# Fitting an antibody to a collagen-like protein from Gracilibacillus

How can an antibody grip a surface that mixes charge with grease? This site on a collagen-like protein from Gracilibacillus combines acid-rich loops, scattered basic residues, and strands bearing small polar and hydrophobic side chains. Burying a charged or polar group costs it its water, so a binder must offer something in return.

Target sequence: MKKSQPYLSLPTISTPTMKHMKLPKNVEILTFVTTSDGEKREYDAEDHHLSESIELFDVEEVSYMLLFVNGMLQPSTHYTVAQGKLVFLTDDVPEKNVPIILQMVKVR

Starting antibody Fv: VH: QVQLQQSGSELVRPGASVKLSCKASGYTFRSSFMHWVKQRPGQGLEWIGTIITNNGFAYYDEKFKNKATLTVDTSSSTAFMQLSSLTSEDSAVYFCTRELSTPRRYLAFAYWGQGTLVTVSA VL: QAVVTQESALTTSPGETVTLTCRSSTGAVTNRHYANWVQEKPDHFFTGLIGDTKKRAPGVPARFSGSLIGHKAALTITGAQTEDESVYFCALEYKDVWVFGGGTKLTVL

Predicted complex (target, then binder):
């Protein structure tokens, strides 16, 4: 019985597998809630309308985030979170008096 | 230590364009907000606009929207401002200045370049 | 459009306390204007001193303090020194647009 391997195969990058898969130990969720004034592009923790104090996560620390403007989910290319600020990257900003809800989720 | 090194002075004719540079060192360039400021004698300081250095998004004072264009090259840690359709009103010293990051906007103009003199002369 | 107004000039002496003010044409200055103070020394040497109304930049001497006084932003120098002779600009933020004051020339004799 001969199972020939007549030449070295090219090195392969392993298919993506979870070599060490663990269930998440913590899910940390931040919900930032504010209302547009029709003019602001940048929002920070002082704009949060709920009673508890918050600090926005750095976008590189989160697993995902969702931004809703007037109940409409926004494409991830339309905004960023940087240096503790939510910043709209579009030419215009949300209309006056519409709700802005950002949810940032860390899964560890 | 943070340093912002700006390009040398420019003498240009009306109607031309100029591109000013601001090379950053001593910090992580991608993680900052950078402002550009105009200084004319007797006119004080004017904020031109801001660029987010991680993605190159820029926004401006209304007065400068059709005058200035802000860009970045992250591989060289350099910010740029192009001024177009130059007139004598554009003769000034132009500064780049770096916002010091935190969860709040507490030091918008923390570190300054040395300035670039632009002279528009017929 | 908002106008930010500062004293054009002030004179003080070494060891004295001096207060520079920063007024908004739109009304009272509040913490939501995020007042910044910047020092200009000769040959366009700019240094940030204060941001977010009262927070000192790293390395800024404790004699510099920021506050809100009488509906204005204020920069107070407690125990002025001869090296504090400079031009001081304030800047206020109006919905992501920054407006500078005209600057105050401080003379220390």
């Amino acid at each position: 019985m001969k199972k020939s391997q007549p030449y070295l195969s090219l090195p392969t990058i392993s298919t993506p597998t979870m070599k060490h898969m663990k269930l998440p130990k913590n899910v940390e969720i931040l919900t930032f809630v504010t209302t547009s004034d029709g003019e602001k592009r940048e929002y920070d923790a002082e704009d949060h309308h709920l009673s508890e104090s918050i600090e926005l996560f750095d976008v590189e620390e989160v697993s995902y985030m969702l931004l809703f403007v007037n109940g409409m989910l926004q494409p991830s290319t339309h905004y960023t979170v940087a240096q503790g600020k939510l910043v709209f990257l579009t030419d215009d900003v949300p209309e006056k008096n519409v709700p802005i809800i950002l949810q940032m989720v860390k899964v560890r | 230590q943070v340093q912002l090194q700006q390009s040398g002075s420019e003498l240009v004719r009306p109607g031309a364009s100029v591109k000013l540079s601001c090379k950053a060192s001593g910090y992580t360039f991608r993680s900052s907000f950078m402002h550009w400021v105009k200084q004319r004698p007797g006119q004080g300081l004017e904020w031109i606009g801001t660029i987010i250095t991680n993605n190159g998004f820029a926004y401006y004072d209304e007065k400068f929207k059709n005058k200035a264009t802000l860009t970045v090259d992250t591989s060289s840690s350099t910010a740029f401002m192009q001024l177009s359709s130059l007139t004598s009103e554009d003769s000034a010293v132009y500064f780049c200045t770096r916002e010091l990051s935190t969860p709040r906007r507490y030091l918008a103009f923390a570190y300054w370049g040395q300035g670039t003199l632009v002279t528009v002369s017929a | 459009q908002a106008v930010v107004t500062q004293e054009s000039a002030l004179t003080t002496s070494p060891g004295e306390t001096v207060t520079l003010t920063c007024r908004s044409s739109t009304g009272a200055v509040t913490n939501r204007h995020y007042a910044n103070w910047v020092q200009e020394k000769p040959d366009h040497f700019f240094t940030g001193l204060i941001g977010d109304t009262k927070k000192r930049a790293p390395g800024v001497p404790a004699r510099f303090s920021g506050s809100l006084i009488g509906h204005k932003a204020a920069l107070t120098i407690t125990g002025a020194q001869t090296e504090d002779e400079s031009v001081y600009f304030c800047a206020l933020e109006y919905k992501d647009v920054w407006v500078f004051g005209g600057g105050t020339k401080l003379t220390v004799l």

Numbering runs sequentially along each chain, and antibody residues are marked heavy or light. Each variant is built on and compared with the template, the best design so far. All structures and binding effects here are computed, not measured.

## 1. Heavy Y106N

Heavy Y106, in CDR-H3, has no steady contact with the target. How does Y106N affect binding?

Predicted binding improves, and this variant becomes the template. Heavy N106 hydrogen-bonds to the backbone of target Q83, and heavy N54 gains a hydrogen bond to target T80. The compact amide probably suits a backbone partner that the tyrosine could not engage.

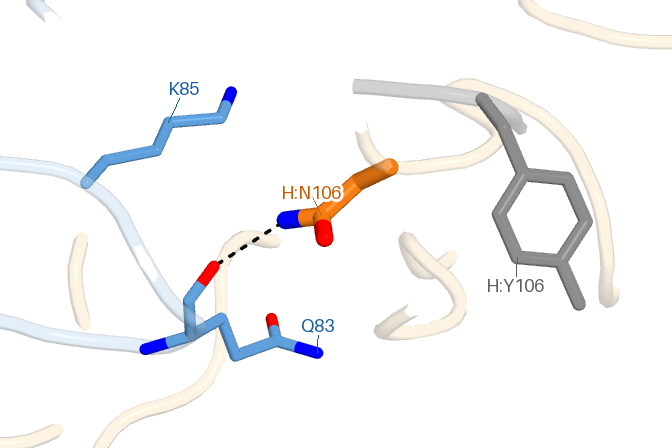
Heavy Y106N near target Q83 and K85, with the old side chain gray, the new one orange and target residues blue. Each close-up shows one of several predicted models, with close polar atoms joined by dashes; a bond that most other predictions lack is treated as absent in the text.

## 2. Heavy S31N

Heavy S31, in CDR-H1, only grazes target V59, A82 and Q83. For binding, is S31N an upgrade or a downgrade?

Neither; it is a predicted sideways move, and the template stays. Heavy N31 rests against target A82, but heavy E99 and S101 lose hydrogen bonds to target Q83. Gain and loss may cancel.

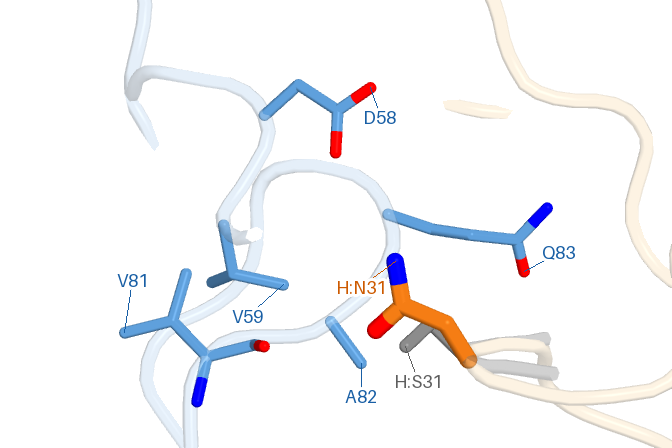
Heavy S31N near target V59, A82 and Q83.

## 3. Heavy N54W + Y59H + R98Y

In CDR-H2, heavy N54 hydrogen-bonds to target T80, while heavy Y59 lies against target R41 and E42, hydrogen-bonding to the latter. In CDR-H3, heavy R98 brushes target Q83. Could N54W + Y59H + R98Y cost the antibody some grip?

Yes, the predicted grip loosens drastically, and the variant is dropped. It cannot be placed reliably on the target, so its contacts are unknown. Added bulk or lost hydrogen bonds could be responsible, but no single mutation can be blamed.

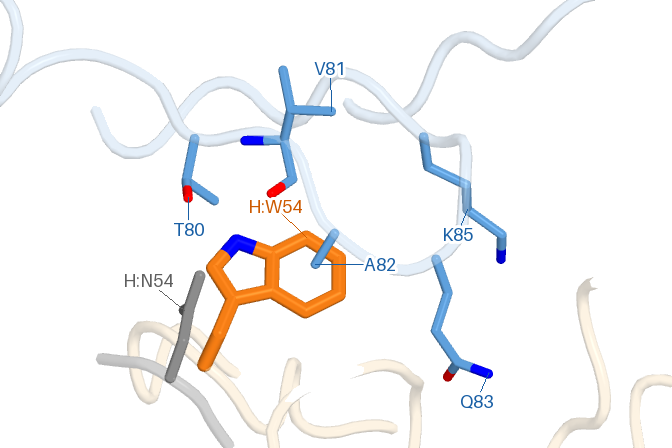
Heavy N54W near target T80, V81 and A82, with the variant laid onto the template's pose.

## 4. Heavy N55A

Heavy N55, in CDR-H2, has only glancing contact with target T80 and L89. With N55A, would the complex be more or less stable?

More stable, by prediction, making this the new template. Heavy A55 nestles against target L89, and heavy N54 gains a hydrogen bond to the backbone of target V81. A methyl group is probably a better neighbour for leucine than a polar amide.

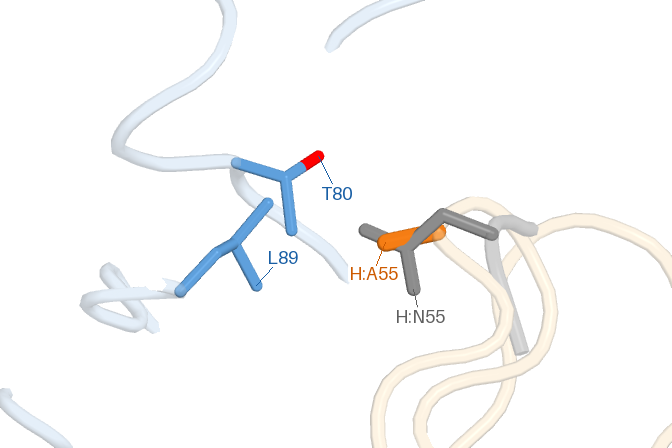
Heavy N55A near target T80 and L89.

## 5. Light E93K

Light E93, in CDR-L3, sits near the similarly charged target E42. E93K: keep or toss?

Keep; computed binding improves, and the template takes the mutation. Light K93 forms a salt bridge with target E42. It also lies near the positive target K85, but turning repulsion into attraction apparently outweighs that cost.

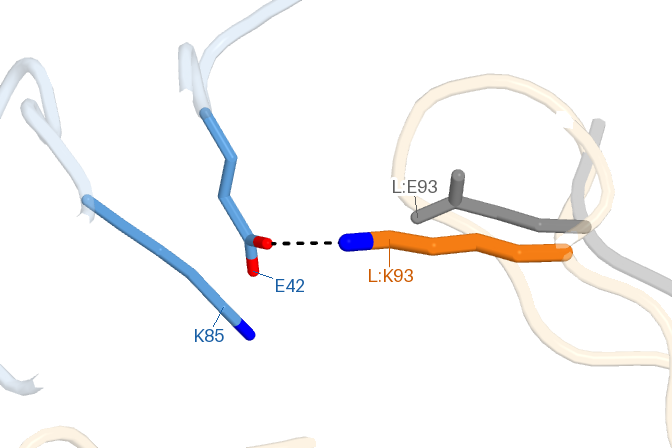
Light E93K near target E42 and K85.

## 6. Heavy S31N + I52V + L100G

Heavy S31 skims target E60, A82 and Q83. Heavy I52, in CDR-H2, presses on target V87, and heavy L100, in CDR-H3, hardly meets target Q83. What does S31N + I52V + L100G do to binding?

Modelled binding improves, and all three mutations enter the template. Heavy N31 hydrogen-bonds to target E60, heavy V52 settles against target T80, and the backbone of heavy G100 hydrogen-bonds to target Q83. Smaller side chains may let the loops seat more closely. S31N alone was neutral on an earlier template, but the credit here cannot be divided.

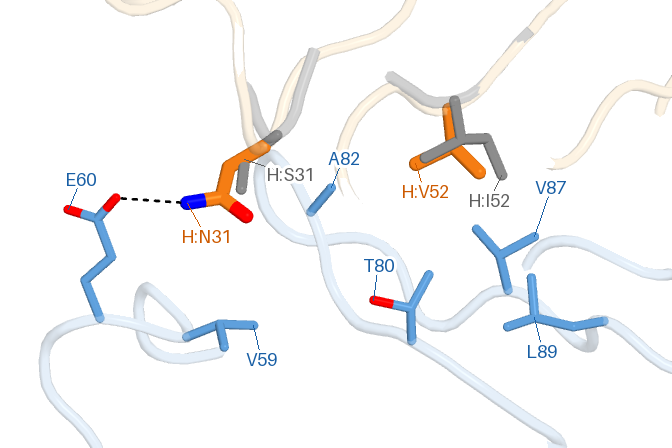
Heavy S31N + I52V near target E60, T80, A82 and V87.

## 7. Heavy F57S

Heavy F57, in CDR-H2, lies against target R41 and L89. Is F57S an upgrade or a downgrade?

A predicted downgrade, so the template stands. Heavy S57 loses target R41 and scarcely reaches L89. Serine probably cannot replace a broad ring, which suits both the arginine and the leucine.

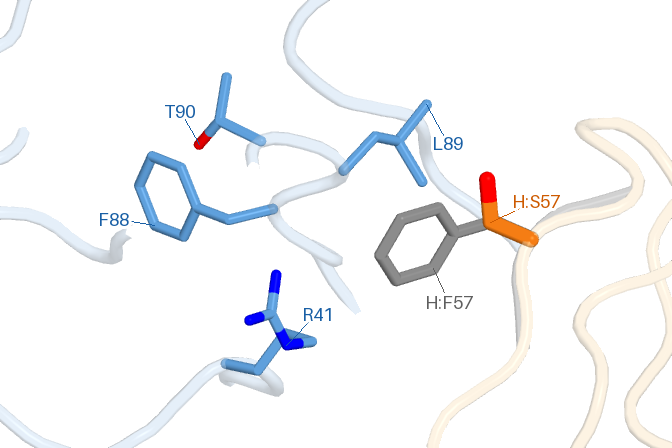
Heavy F57S near target R41 and L89.

## 8. Heavy R104F

Heavy R104, in CDR-H3, leans on target E55 and forms salt bridges with it and target D58. Could R104F weaken the grip?

No, the modelled grip stays about the same, and the template is retained. Heavy F104 finds no lasting contact, while hydrogen bonds to target Q83 shift from heavy F33 and G100 to heavy N31 and T102. Either this compensates, or the salt bridges add little, as is common for pairs exposed to water.

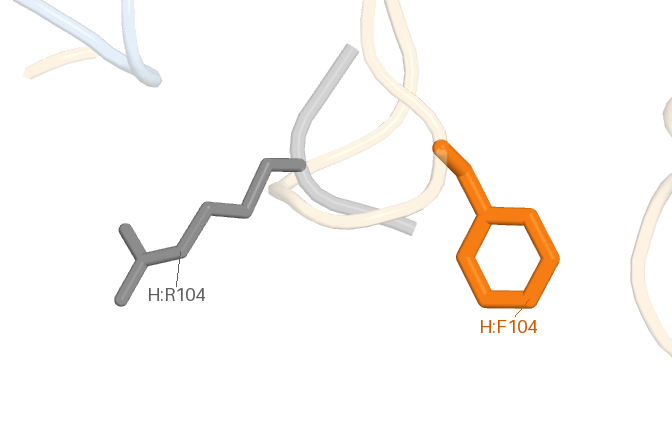
Heavy R104F, with the template laid onto the variant's pose and no target residue close enough to draw.

## 9. Light Y34F

Light Y34, in CDR-L1, rests on target D44 and E46 and hydrogen-bonds to D44. Would Y34F make the complex more or less stable?

Less stable, as computed, so the tyrosine stays. Light F34 only brushes target D44, although light R32 gains a salt bridge there. Since the mutation removes just a hydroxyl, that group probably anchors the ring among the acids.

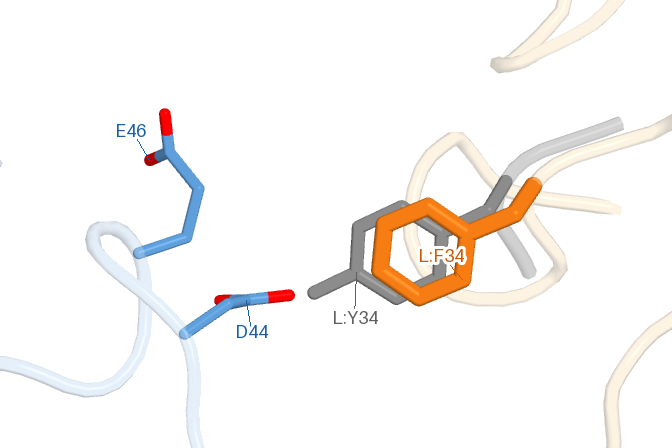
Light Y34F near target D44 and E46.

## 10. Heavy R104Q

The template's heavy R104 still pairs with target E55 and D58. R104Q: keep or toss?

Either; predicted binding is essentially unaffected, and the template does not change. Heavy Q104 makes no steady contact, and the hydrogen bonds around target Q83 rearrange much as with R104F. Such different replacements behaving alike suggests that the arginine is dispensable.

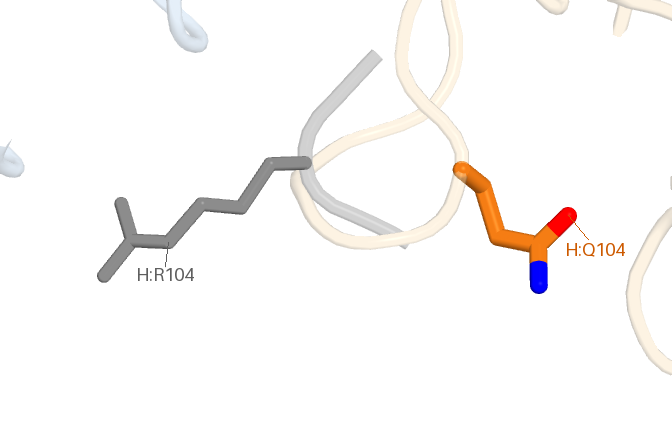
Heavy R104Q, with the template laid onto the variant's pose and no target residue within drawing range.

## 11. Heavy N54M

Heavy N54 sits against target T80, hydrogen-bonding to it and to the backbone of target V81. How does binding respond to N54M?

Predicted binding suffers, and the variant is set aside. Heavy M54 merely grazes target T80, and heavy V52 loses its contact there too. This strand probably calls for a short hydrogen-bonding partner, which would also fit the result of the variant containing N54W.

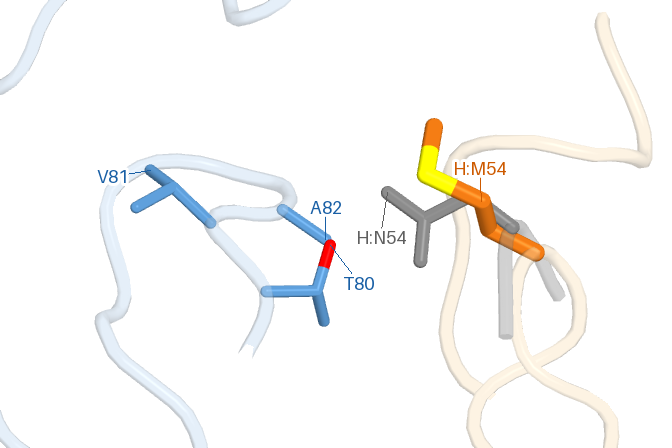
Heavy N54M near target T80, V81 and A82.

## 12. Heavy F57V

Heavy F57 spans target R41 and L89. Does F57V amount to an upgrade or a downgrade?

A downgrade in the model, so the phenylalanine remains. Heavy V57 keeps contact with target L89 but loses R41. As with F57S, heavy R104 also loses its salt bridge to target E55, yet replacing that arginine changed little. The missing contact with target R41 is the likelier cause.

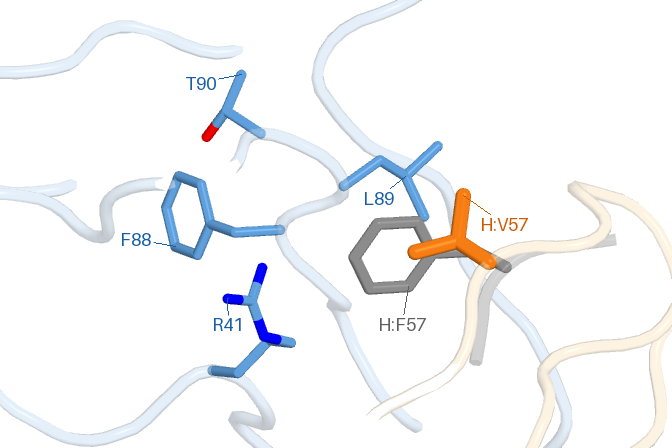
Heavy F57V near target R41 and L89.

## 13. Heavy V52M

Heavy V52 is tucked against target T80. Could V52M cost some grip?

Yes, the computed grip loosens, and the valine stays. Heavy M52 reaches both target T80 and V87, but heavy N54 loses its close fit against T80 and its hydrogen bond to the target V81 backbone. The longer side chain may gain contact by displacing a useful neighbour.

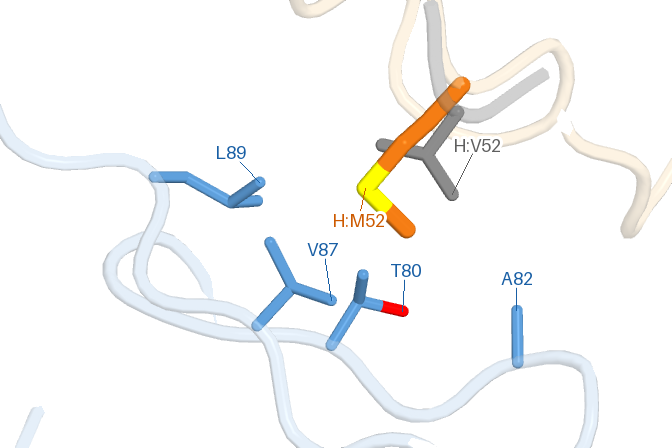
Heavy V52M near target T80 and V87.

## 14. Heavy F33H

Heavy F33, in CDR-H1, covers target A82, Q83, K85 and V87, and its backbone hydrogen-bonds to Q83. With F33H, is the complex more or less stable?

It is expected to be less stable, so the template holds. Heavy H33 still meets target A82, Q83 and K85 but loses V87 and the backbone hydrogen bond. Heavy V52 and N54 also fit less closely against target T80. The smaller, more polar ring probably fills this partly hydrophobic patch less well.

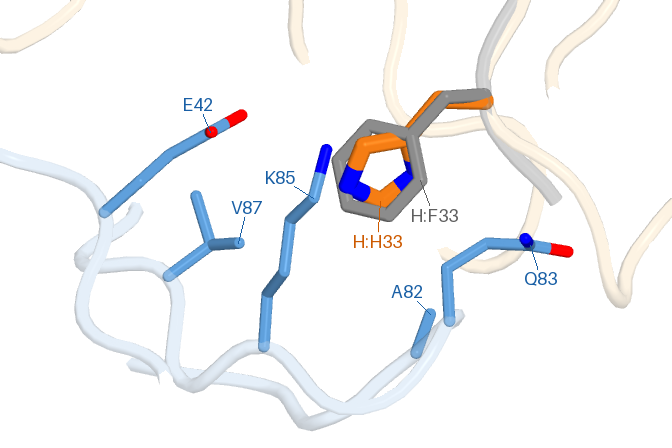
Heavy F33H near target A82, Q83, K85 and V87.

## 15. Light K95Y

Light K95, in CDR-L3, forms a salt bridge with target D37 and runs alongside target E39 and K40. K95Y: keep or toss?

Toss; predicted binding worsens. Light Y95 lies against the same target residues but cannot form the salt bridge. In this acidic loop, surface contact apparently does not substitute for positive charge.

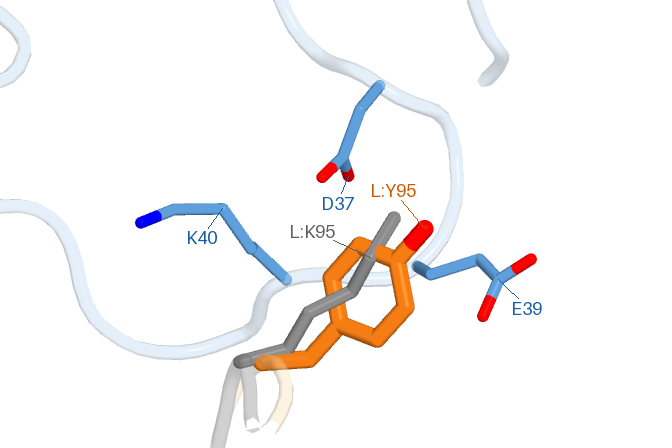
Light K95Y near target D37, E39 and K40.

## What this target wants

The best design carries heavy S31N + I52V + N55A + L100G + Y106N and light E93K. Its predicted binding is far better than that of the starting antibody, and its interface is modelled with confidence.

Its sequence: VH: QVQLQQSGSELVRPGASVKLSCKASGYTFRNSFMHWVKQRPGQGLEWIGTIVTNAGFAYYDEKFKNKATLTVDTSSSTAFMQLSSLTSEDSAVYFCTREGSTPRRNLAFAYWGQGTLVTVSA VL: QAVVTQESALTTSPGETVTLTCRSSTGAVTNRHYANWVQEKPDHFFTGLIGDTKKRAPGVPARFSGSLIGHKAALTITGAQTEDESVYFCALKYKDVWVFGGGTKLTVL

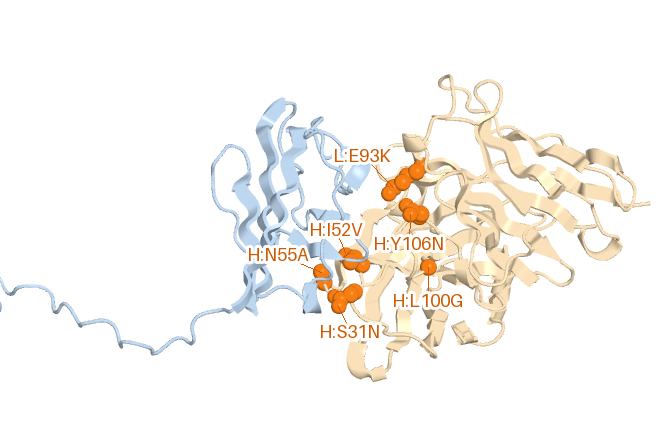
The whole final complex, with the target pale blue, the antibody pale orange and side chains that differ from the start as orange spheres.

At the acidic loops, the predictions favor positive charge at light 93 and 95, facing target E42 and D37, and a tyrosine hydroxyl at light 34 for target D44. Not every salt bridge matters equally, since heavy R104 tolerates replacement.

Along the strands, they favor phenylalanine at heavy 33, over target A82 to V87, and at heavy 57, between target R41 and L89. Compact residues suit the surroundings: asparagine at heavy 54 and 106 for backbone hydrogen bonds, alanine at heavy 55 beside target L89, and valine at heavy 52. That valine, heavy N31 and heavy G100 are favored as a set. Heavy Y59, E99 and R105 also contact the target, but none is tested alone.

The predictions argue against an acid at light 93, shrinking the rings at heavy 33 or 57, placing long side chains at heavy 52 or 54, and removing the hydroxyl at light 34 or the charge at light 95.